# Tuning a helical minibinder against shikimate kinase

The target is shikimate kinase from Pseudomonadota, an enzyme that phosphorylates shikimate on the route to aromatic amino acids. The site is built mostly from helices and loops, with hydrophobic patches among acidic and basic side chains.

Target sequence: MLESNNIILIGPMGAGKTTIGKQLAKKLSKQFYDSDYEIEQHTGADIPLIFELEGEEGFRKRETQVLSELVSLKNIVLSTGGGAVMEPDNRKMLADNGIIIYLKSTAEKLFSRTTGDKRRPLLQTDDRLSKIKKILEEREHVYISLANEIIDTQELSIKQITQRIIELIK

Starting binder, 75 residues: DLRSLSYRELRRELRRRLEAAGGDSPEARARREEIYAEFADAMAQHGDEMLAHTELMWELYELDPEAYDDFLASQ

Backbone model:
Amino acid sequence: MLESNNIILIGPMGAGKTTIGKQLAKKLSKQFYDSDYEIEQHTGADIPLIFELEGEEGFRKRETQVLSELVSLKNIVLSTGGGAVMEPDNRKMLADNGIIIYLKSTAEKLFSRTTGDKRRPLLQTDDRLSKIKKILEEREHVYISLANEIIDTQELSIKQITQRIIELIK
Amino acid sequence: DLRSLSYRELRRELRRRLEAAGGDSPEARARREEIYAEFADAMAQHGDEMLAHTELMWELYELDPEAYDDFLASQ
């Protein structure tokens, strides 16, 4: 686990995994990977198209395959998709191959972060906050159980979160 | 030449080819993997657009998978 020097970020969409992951990788001289990006590069199609043509089941099989390849690397920071941890095989691979950091936020903070992009107004939904609360209710026990370290990001800047992670993994 | 197409044009052509190669047989799946491989380099030129599209999709899907399915059917 520590021998690979991998750091794995988990948490829901809007938790800051990609932004924090990139900054963390830069500071620690590691390579940054985003698993959704890698799924798209591996497949040759965007994830919405994969879902449309192969369903969620097809996507999850590709996700597991890509994660298995990524965790075999050394000295990386890996940002995972928010639902990746719901698959038991993914949990085992992640747990065996790096230090797992859960970037924890409140539902309210996640709500504010996911409402900031107005380029696609058709993607707005009613009751978004209560749906985010439901996602956390369904997933958070998995994030907590899987994580080696939990960072409460509620009142911290990206720089502060990054520094906190660096201090924790020493 | 796939590399000259826009992201929107590439998605449209890829969908068309993959739908034509539909089915659950090993041969159909292998054909779809060949089609994906043919598009991979051209799609890679649009990685940022692909990821931005994916992030917006995840917002809808995670909140309401049924609404996402309805959204796809309306595309």

All structures and outcomes here come from computation, not from experiments. Each variant is made from the incumbent, the best design so far, and replaces it only if favored. Mutations are always in the binder.

## Glu62→Gln

Glu62, on helix 2, forms a salt bridge with target Arg139. The calculation disfavors glutamine. Gln62 hydrogen bonds to that arginine and packs against target Ile135, but a neutral amide apparently cannot replace the charge pair.

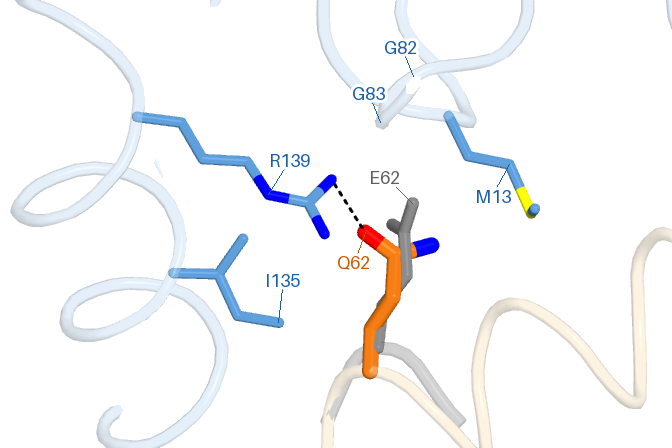
Glu62→Gln near target Ile135 and Arg139, with the old side chain gray, the new one orange and target residues blue. In every panel, a dashed line is a polar contact in that particular model; the text follows the consensus of the predictions, so the two can differ.

## Thr54→Asn and Leu56→Asp

On helix 2, Thr54 hydrogen bonds to target Glu40 and touches target Ile47, while Leu56 rests against target Arg120. Predicted binding drops sharply, and the binder cannot be placed reliably. Either mutation could be responsible.

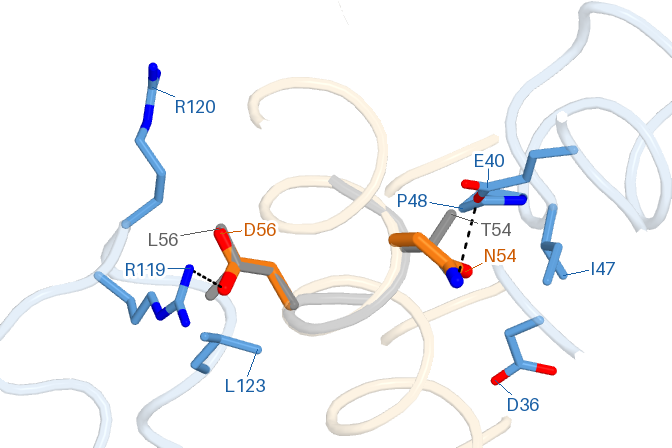
Thr54→Asn and Leu56→Asp with target Glu40, Ile47 and Arg120.

## Met43→Gln

Met43, on helix 2, lies against Gly44 in a target loop. Glutamine is predicted to diminish binding. It keeps the contact and adds a hydrogen bond to that glycine's backbone, which may not repay the cost of stripping water from an amide.

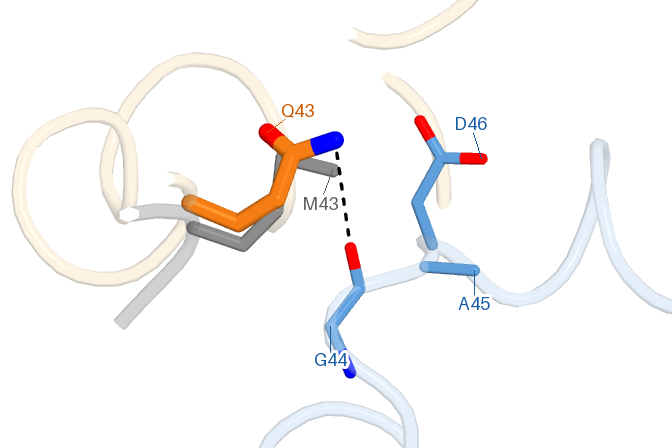
Met43→Gln beside target Gly44, Ala45 and Asp46.

## Phe39→Ile

Phe39, also on helix 2, only grazes target Gly44. This variant is disfavored. Isoleucine grazes the same residue, while binder Arg15 loses its packing against target Leu49 and Glu52. Perhaps an aromatic ring here helps position the binder's helices.

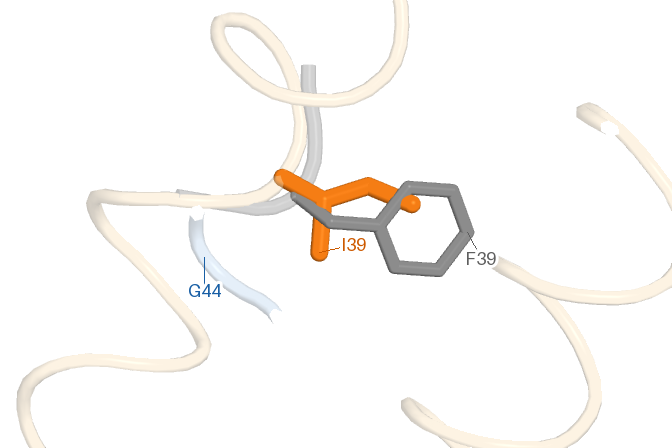
Phe39→Ile near target Gly44.

## Tyr61→Phe

Tyr61, on helix 2, packs against target Phe51 and Glu56 and hydrogen bonds to the latter. Removing its hydroxyl greatly diminishes predicted binding. The ring still meets target Phe51, but both glutamate contacts disappear, suggesting that the hydroxyl is an important anchor.

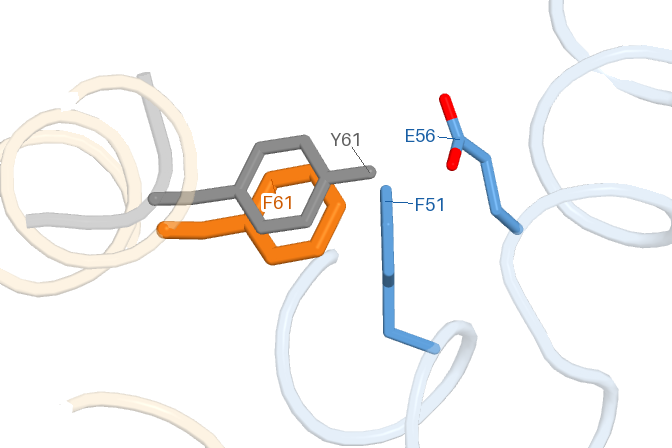
Tyr61→Phe with target Phe51 and Glu56.

## Leu56→Val

Leu56, which leans on target Arg120, now changes alone. Predicted binding is essentially unchanged, and the incumbent stays. Valine leaves the arginine and merely brushes target Leu123, so that packing looks dispensable. This does not clear the earlier aspartate, which also introduces a charge.

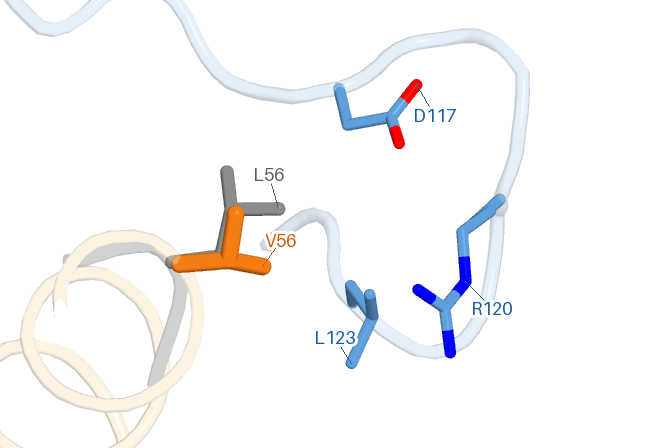
Leu56→Val near target Arg120 and Leu123.

## Met57→Leu and Asp64→Gly

Met57, on helix 2, covers target Ile47, Pro48 and Phe51, and Asp64 in the following loop pairs with target Lys131. The combination is strongly disfavored, leaving no trustworthy pose. Branched leucine may fit the patch poorly, or glycine may cost a salt bridge and loosen the loop.

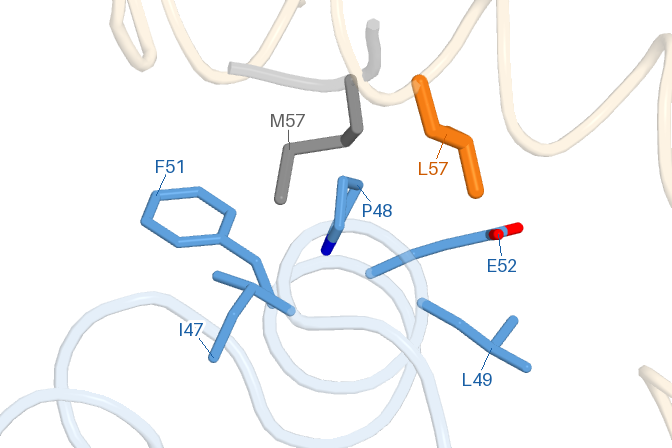
Met57→Leu with target Ile47, Pro48 and Phe51.

## Tyr61→Phe and Tyr68→Arg

Tyr61 hydrogen bonds to target Glu56, while Tyr68 on helix 3 skims target Pro48 and Phe51. The calculation heavily disfavors the pair. Phe61 packs against target Ile47, Pro48 and Phe51, and Arg68 also reaches that phenylalanine. The added packing seemingly cannot offset the missing hydrogen bond, though arginine's own effect is unknown.

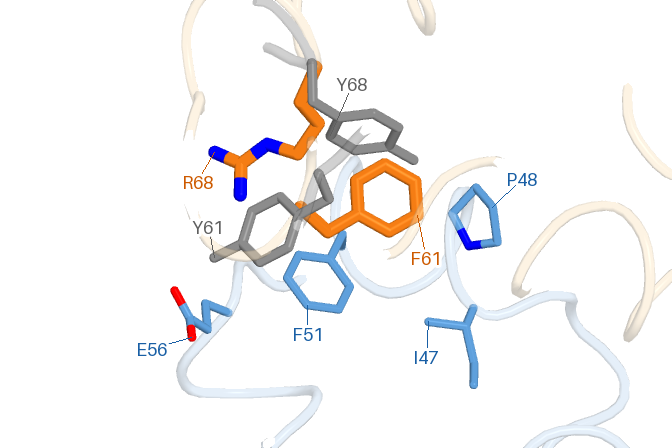
Tyr61→Phe and Tyr68→Arg around target Ile47, Pro48, Phe51 and Glu56.

## Met50→Phe and Leu72→Met

Met50, on helix 2, fits against target Glu40, Ala45 and Asp46, and Leu72 on helix 3 touches target Glu52. Binding is predicted to diminish greatly, and no dependable pose emerges. A rigid ring may be too bulky where methionine can bend, but the two mutations cannot be separated.

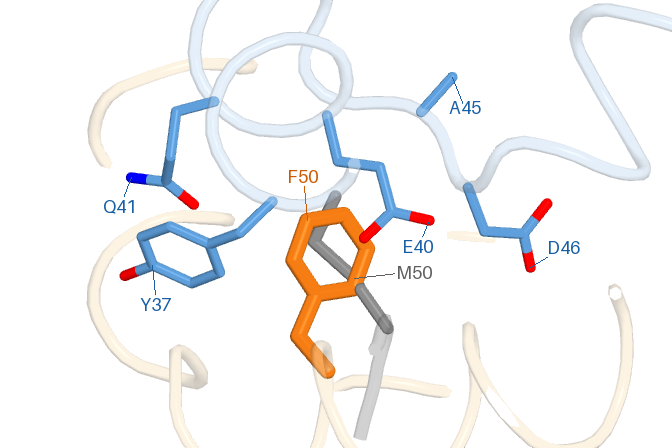
Met50→Phe among target Glu40, Ala45 and Asp46.

## Phe39→Tyr

Phe39, with its glancing contact to target Gly44, gains a hydroxyl. The calculation favors this variant, which becomes the incumbent. Tyr39 has no persistent target contact, although binder Arg11 gains packing against target Leu49. The contacts do not really explain the gain; given the isoleucine result, an aromatic residue may matter for the binder's own structure.

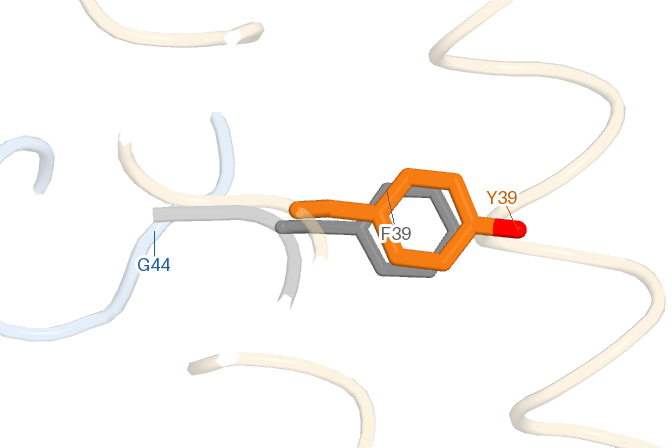
Phe39→Tyr near target Gly44.

## Glu62→Gln on the Tyr39 background

Glu62 still pairs with target Arg139 in the new incumbent. Here glutamine is strongly disfavored. It makes only faint contact with target Met13, Ile135 and Arg139. Seeing a loss on both backgrounds strengthens the inference that the negative charge matters.

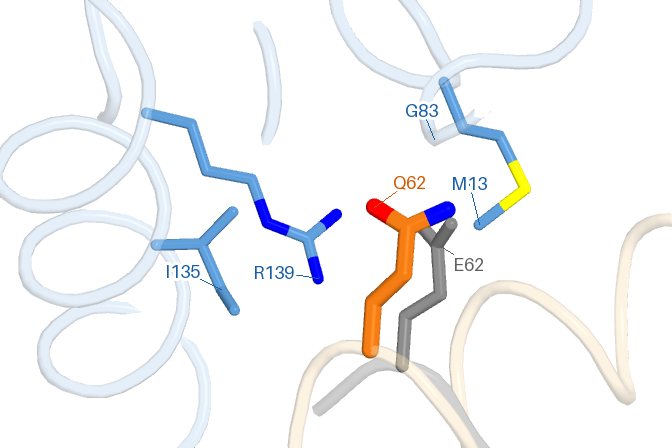
Glu62→Gln with target Met13, Ile135 and Arg139.

## Arg11→Val and Tyr61→Phe

Arg11, on helix 1, forms a salt bridge with target Asp46 and touches target Leu49. Tyr61 engages target Phe51 and Glu56. Predicted binding falls steeply, with no reliable placement of the binder. Both mutations remove polar groups, but Tyr61→Phe is already costly alone, so valine's share is uncertain.

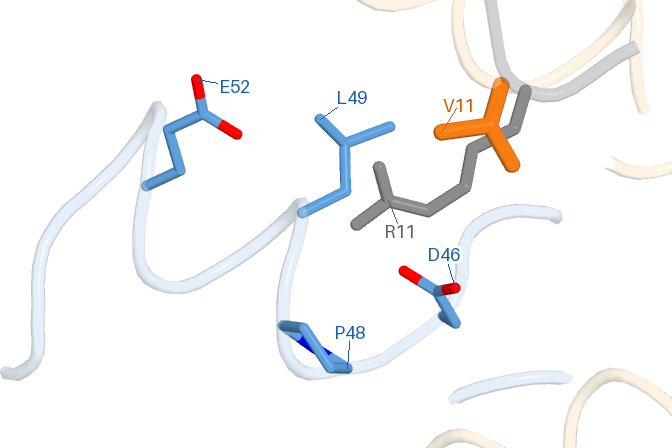
Arg11→Val beside target Asp46 and Leu49.

## Leu51→Lys and Glu62→Phe

Leu51, on helix 2, lightly touches target Tyr37 and Glu40, while Glu62 holds target Arg139. This pair is disfavored by a wide margin. Lys51 lands near the similarly charged target Lys22, and Phe62 finds no lasting partner. Repulsion and the lost salt bridge could both contribute.

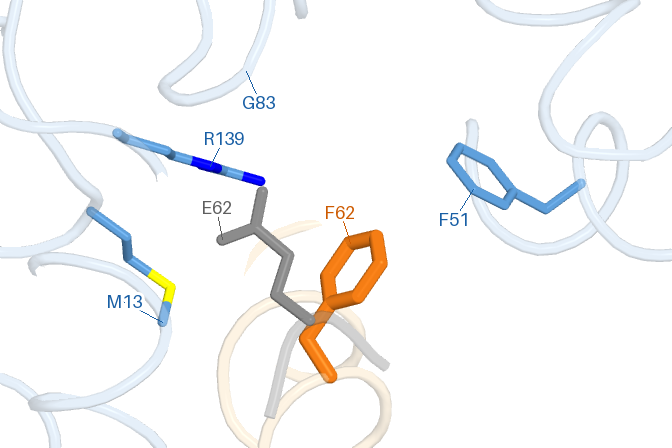
Glu62→Phe with target Met13, Phe51 and Arg139.

## Glu19→Arg and Ala67→Val

Glu19, on helix 1, sits near target Glu52, and Ala67 on helix 3 has no stable target contact. The mutations are predicted to boost binding, and both are carried forward. Arg19 forms a salt bridge with target Glu52, while Val67 just reaches target Leu122. Turning repulsion into attraction is a plausible explanation, though neither mutation is tested alone.

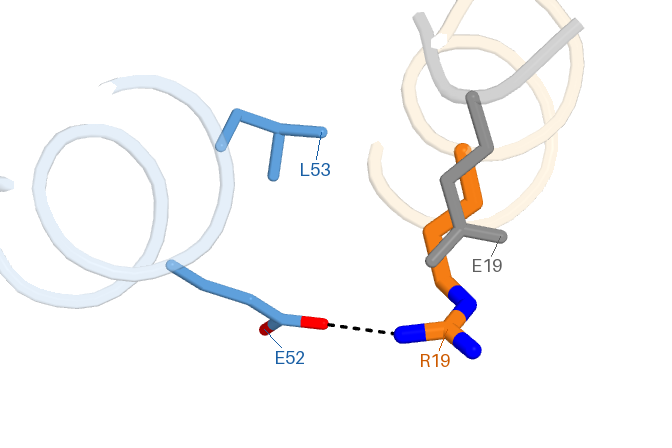
Glu19→Arg beside target Glu52 and Leu53.

## Glu33→Tyr

Glu33, on helix 2, lies near target Glu54 and forms a salt bridge with target Arg62. Tyrosine sharply diminishes predicted binding, and the pose becomes uncertain. The salt bridge probably outweighs any repulsion from the neighboring acid.

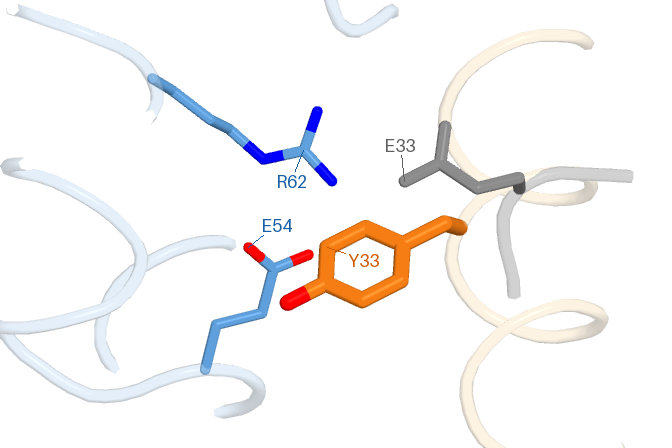
Glu33→Tyr, laid onto the earlier design's pose, with target Glu54 and Arg62.

## Ala44→Ile and Tyr68→Phe

Ala44, on helix 2, scarcely reaches target Gln41, and Tyr68 skims target Pro48 and Phe51. The pair is favored by the calculation and joins the incumbent. Ile44 now packs against target Gln41 and Phe68 against target Phe51, while binder Phe71 and Leu72 settle onto target Pro48. Closer nonpolar packing likely helps, although the credit cannot be divided.

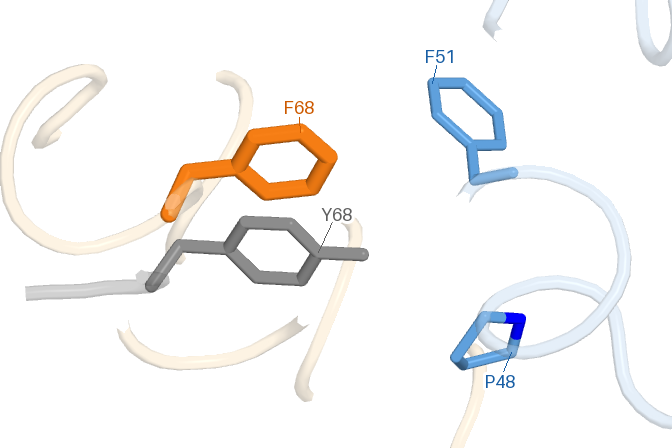
Tyr68→Phe with target Pro48 and Phe51.

## Ala40→Glu and Glu59→Met

On helix 2, Ala40 brushes target Gly44, and Glu59 forms salt bridges with target Arg120 and Arg128. The calculation strongly disfavors this variant. Glu40 of the binder packs against the glycine, and Met59 against target Met13 and Arg120. Losing the charge pairs may be the main cost, even though binder Glu55 gains one with target Arg119.

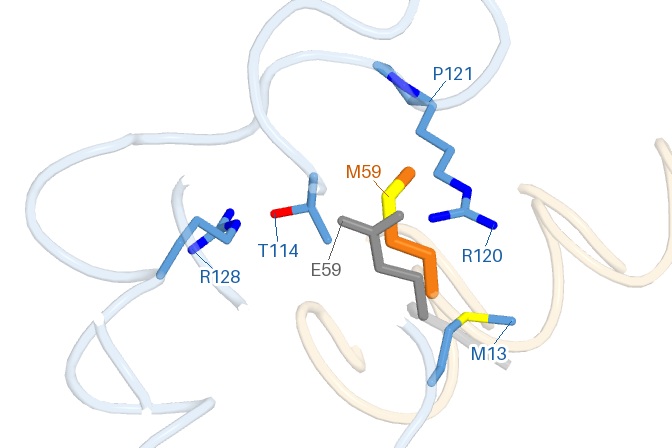
Glu59→Met among target Met13, Arg120 and Arg128.

## Tyr36→Phe and Met50→Leu

Tyr36, on helix 2, rests on target Thr43 and Ala45 and hydrogen bonds to target Glu54. Met50 contacts target Glu40, Ala45 and Asp46. Predicted binding is much diminished. Phe36 keeps its packing and reaches target Arg62 but lacks the hydrogen bond, while Leu50 loses target Ala45. This echoes Tyr61→Phe, though the shorter leucine could also be responsible.

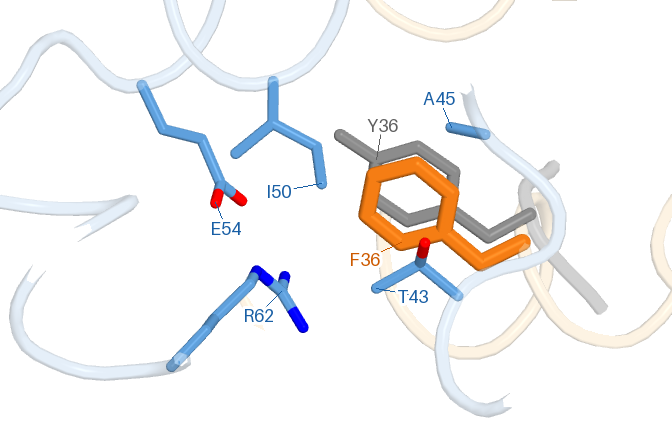
Tyr36→Phe with target Thr43, Ala45, Glu54 and Arg62.

## Phe39→Tyr, Glu19→Arg, Ala67→Val, Ala44→Ile and Tyr68→Phe together

The best design overall carries these five mutations. The calculation favors it far above the start and models its interface with confidence.

Final binder: DLRSLSYRELRRELRRRLRAAGGDSPEARARREEIYAEYADAMIQHGDEMLAHTELMWELYELDPEVFDDFLASQ

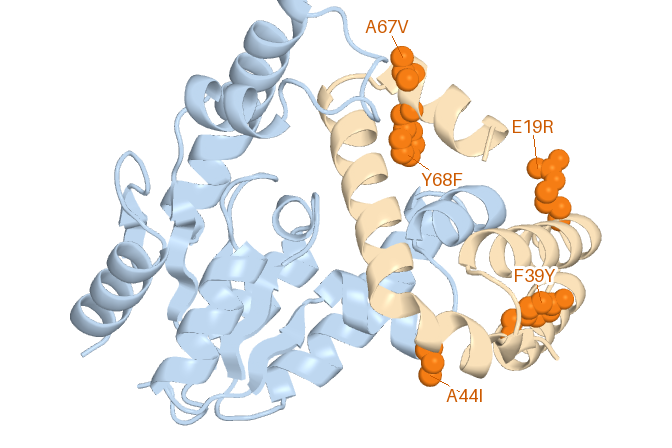
The final complex, with the target pale blue, the binder pale orange and side chains that differ from the start as orange spheres.

## What this target wants from a binder

The predictions favor nonpolar coverage of target Ile47, Pro48 and Phe51, supplied by binder Met57 on helix 2 and Phe68, Phe71 and Leu72 on helix 3. Binder Met50 and Ile44 extend the packing. Around this patch, binder Tyr61, Tyr36, Thr54 and Trp58 hydrogen bond to target Glu56, Glu54, Glu40 and Asp36, respectively. Of these bonding residues, only Tyr61 is tested alone, and Trp58 is never varied.

They also favor complementary charges: binder Arg11, Arg15 and Arg19 facing target Asp46 and Glu52, and binder Glu33, Glu59, Glu62 and Asp64 facing target arginines and lysine. The evidence is cleanest for Glu33 and Glu62. At the binder's margins, position 39 prefers tyrosine, position 43 prefers methionine to glutamine, and position 56 accepts leucine or valine.

The main thing to avoid is trading a salt bridge or a hydrogen-bonded hydroxyl for extra packing. The predicted gains come from variants that keep those anchors while changing residues that are loosely engaged or face only a like charge.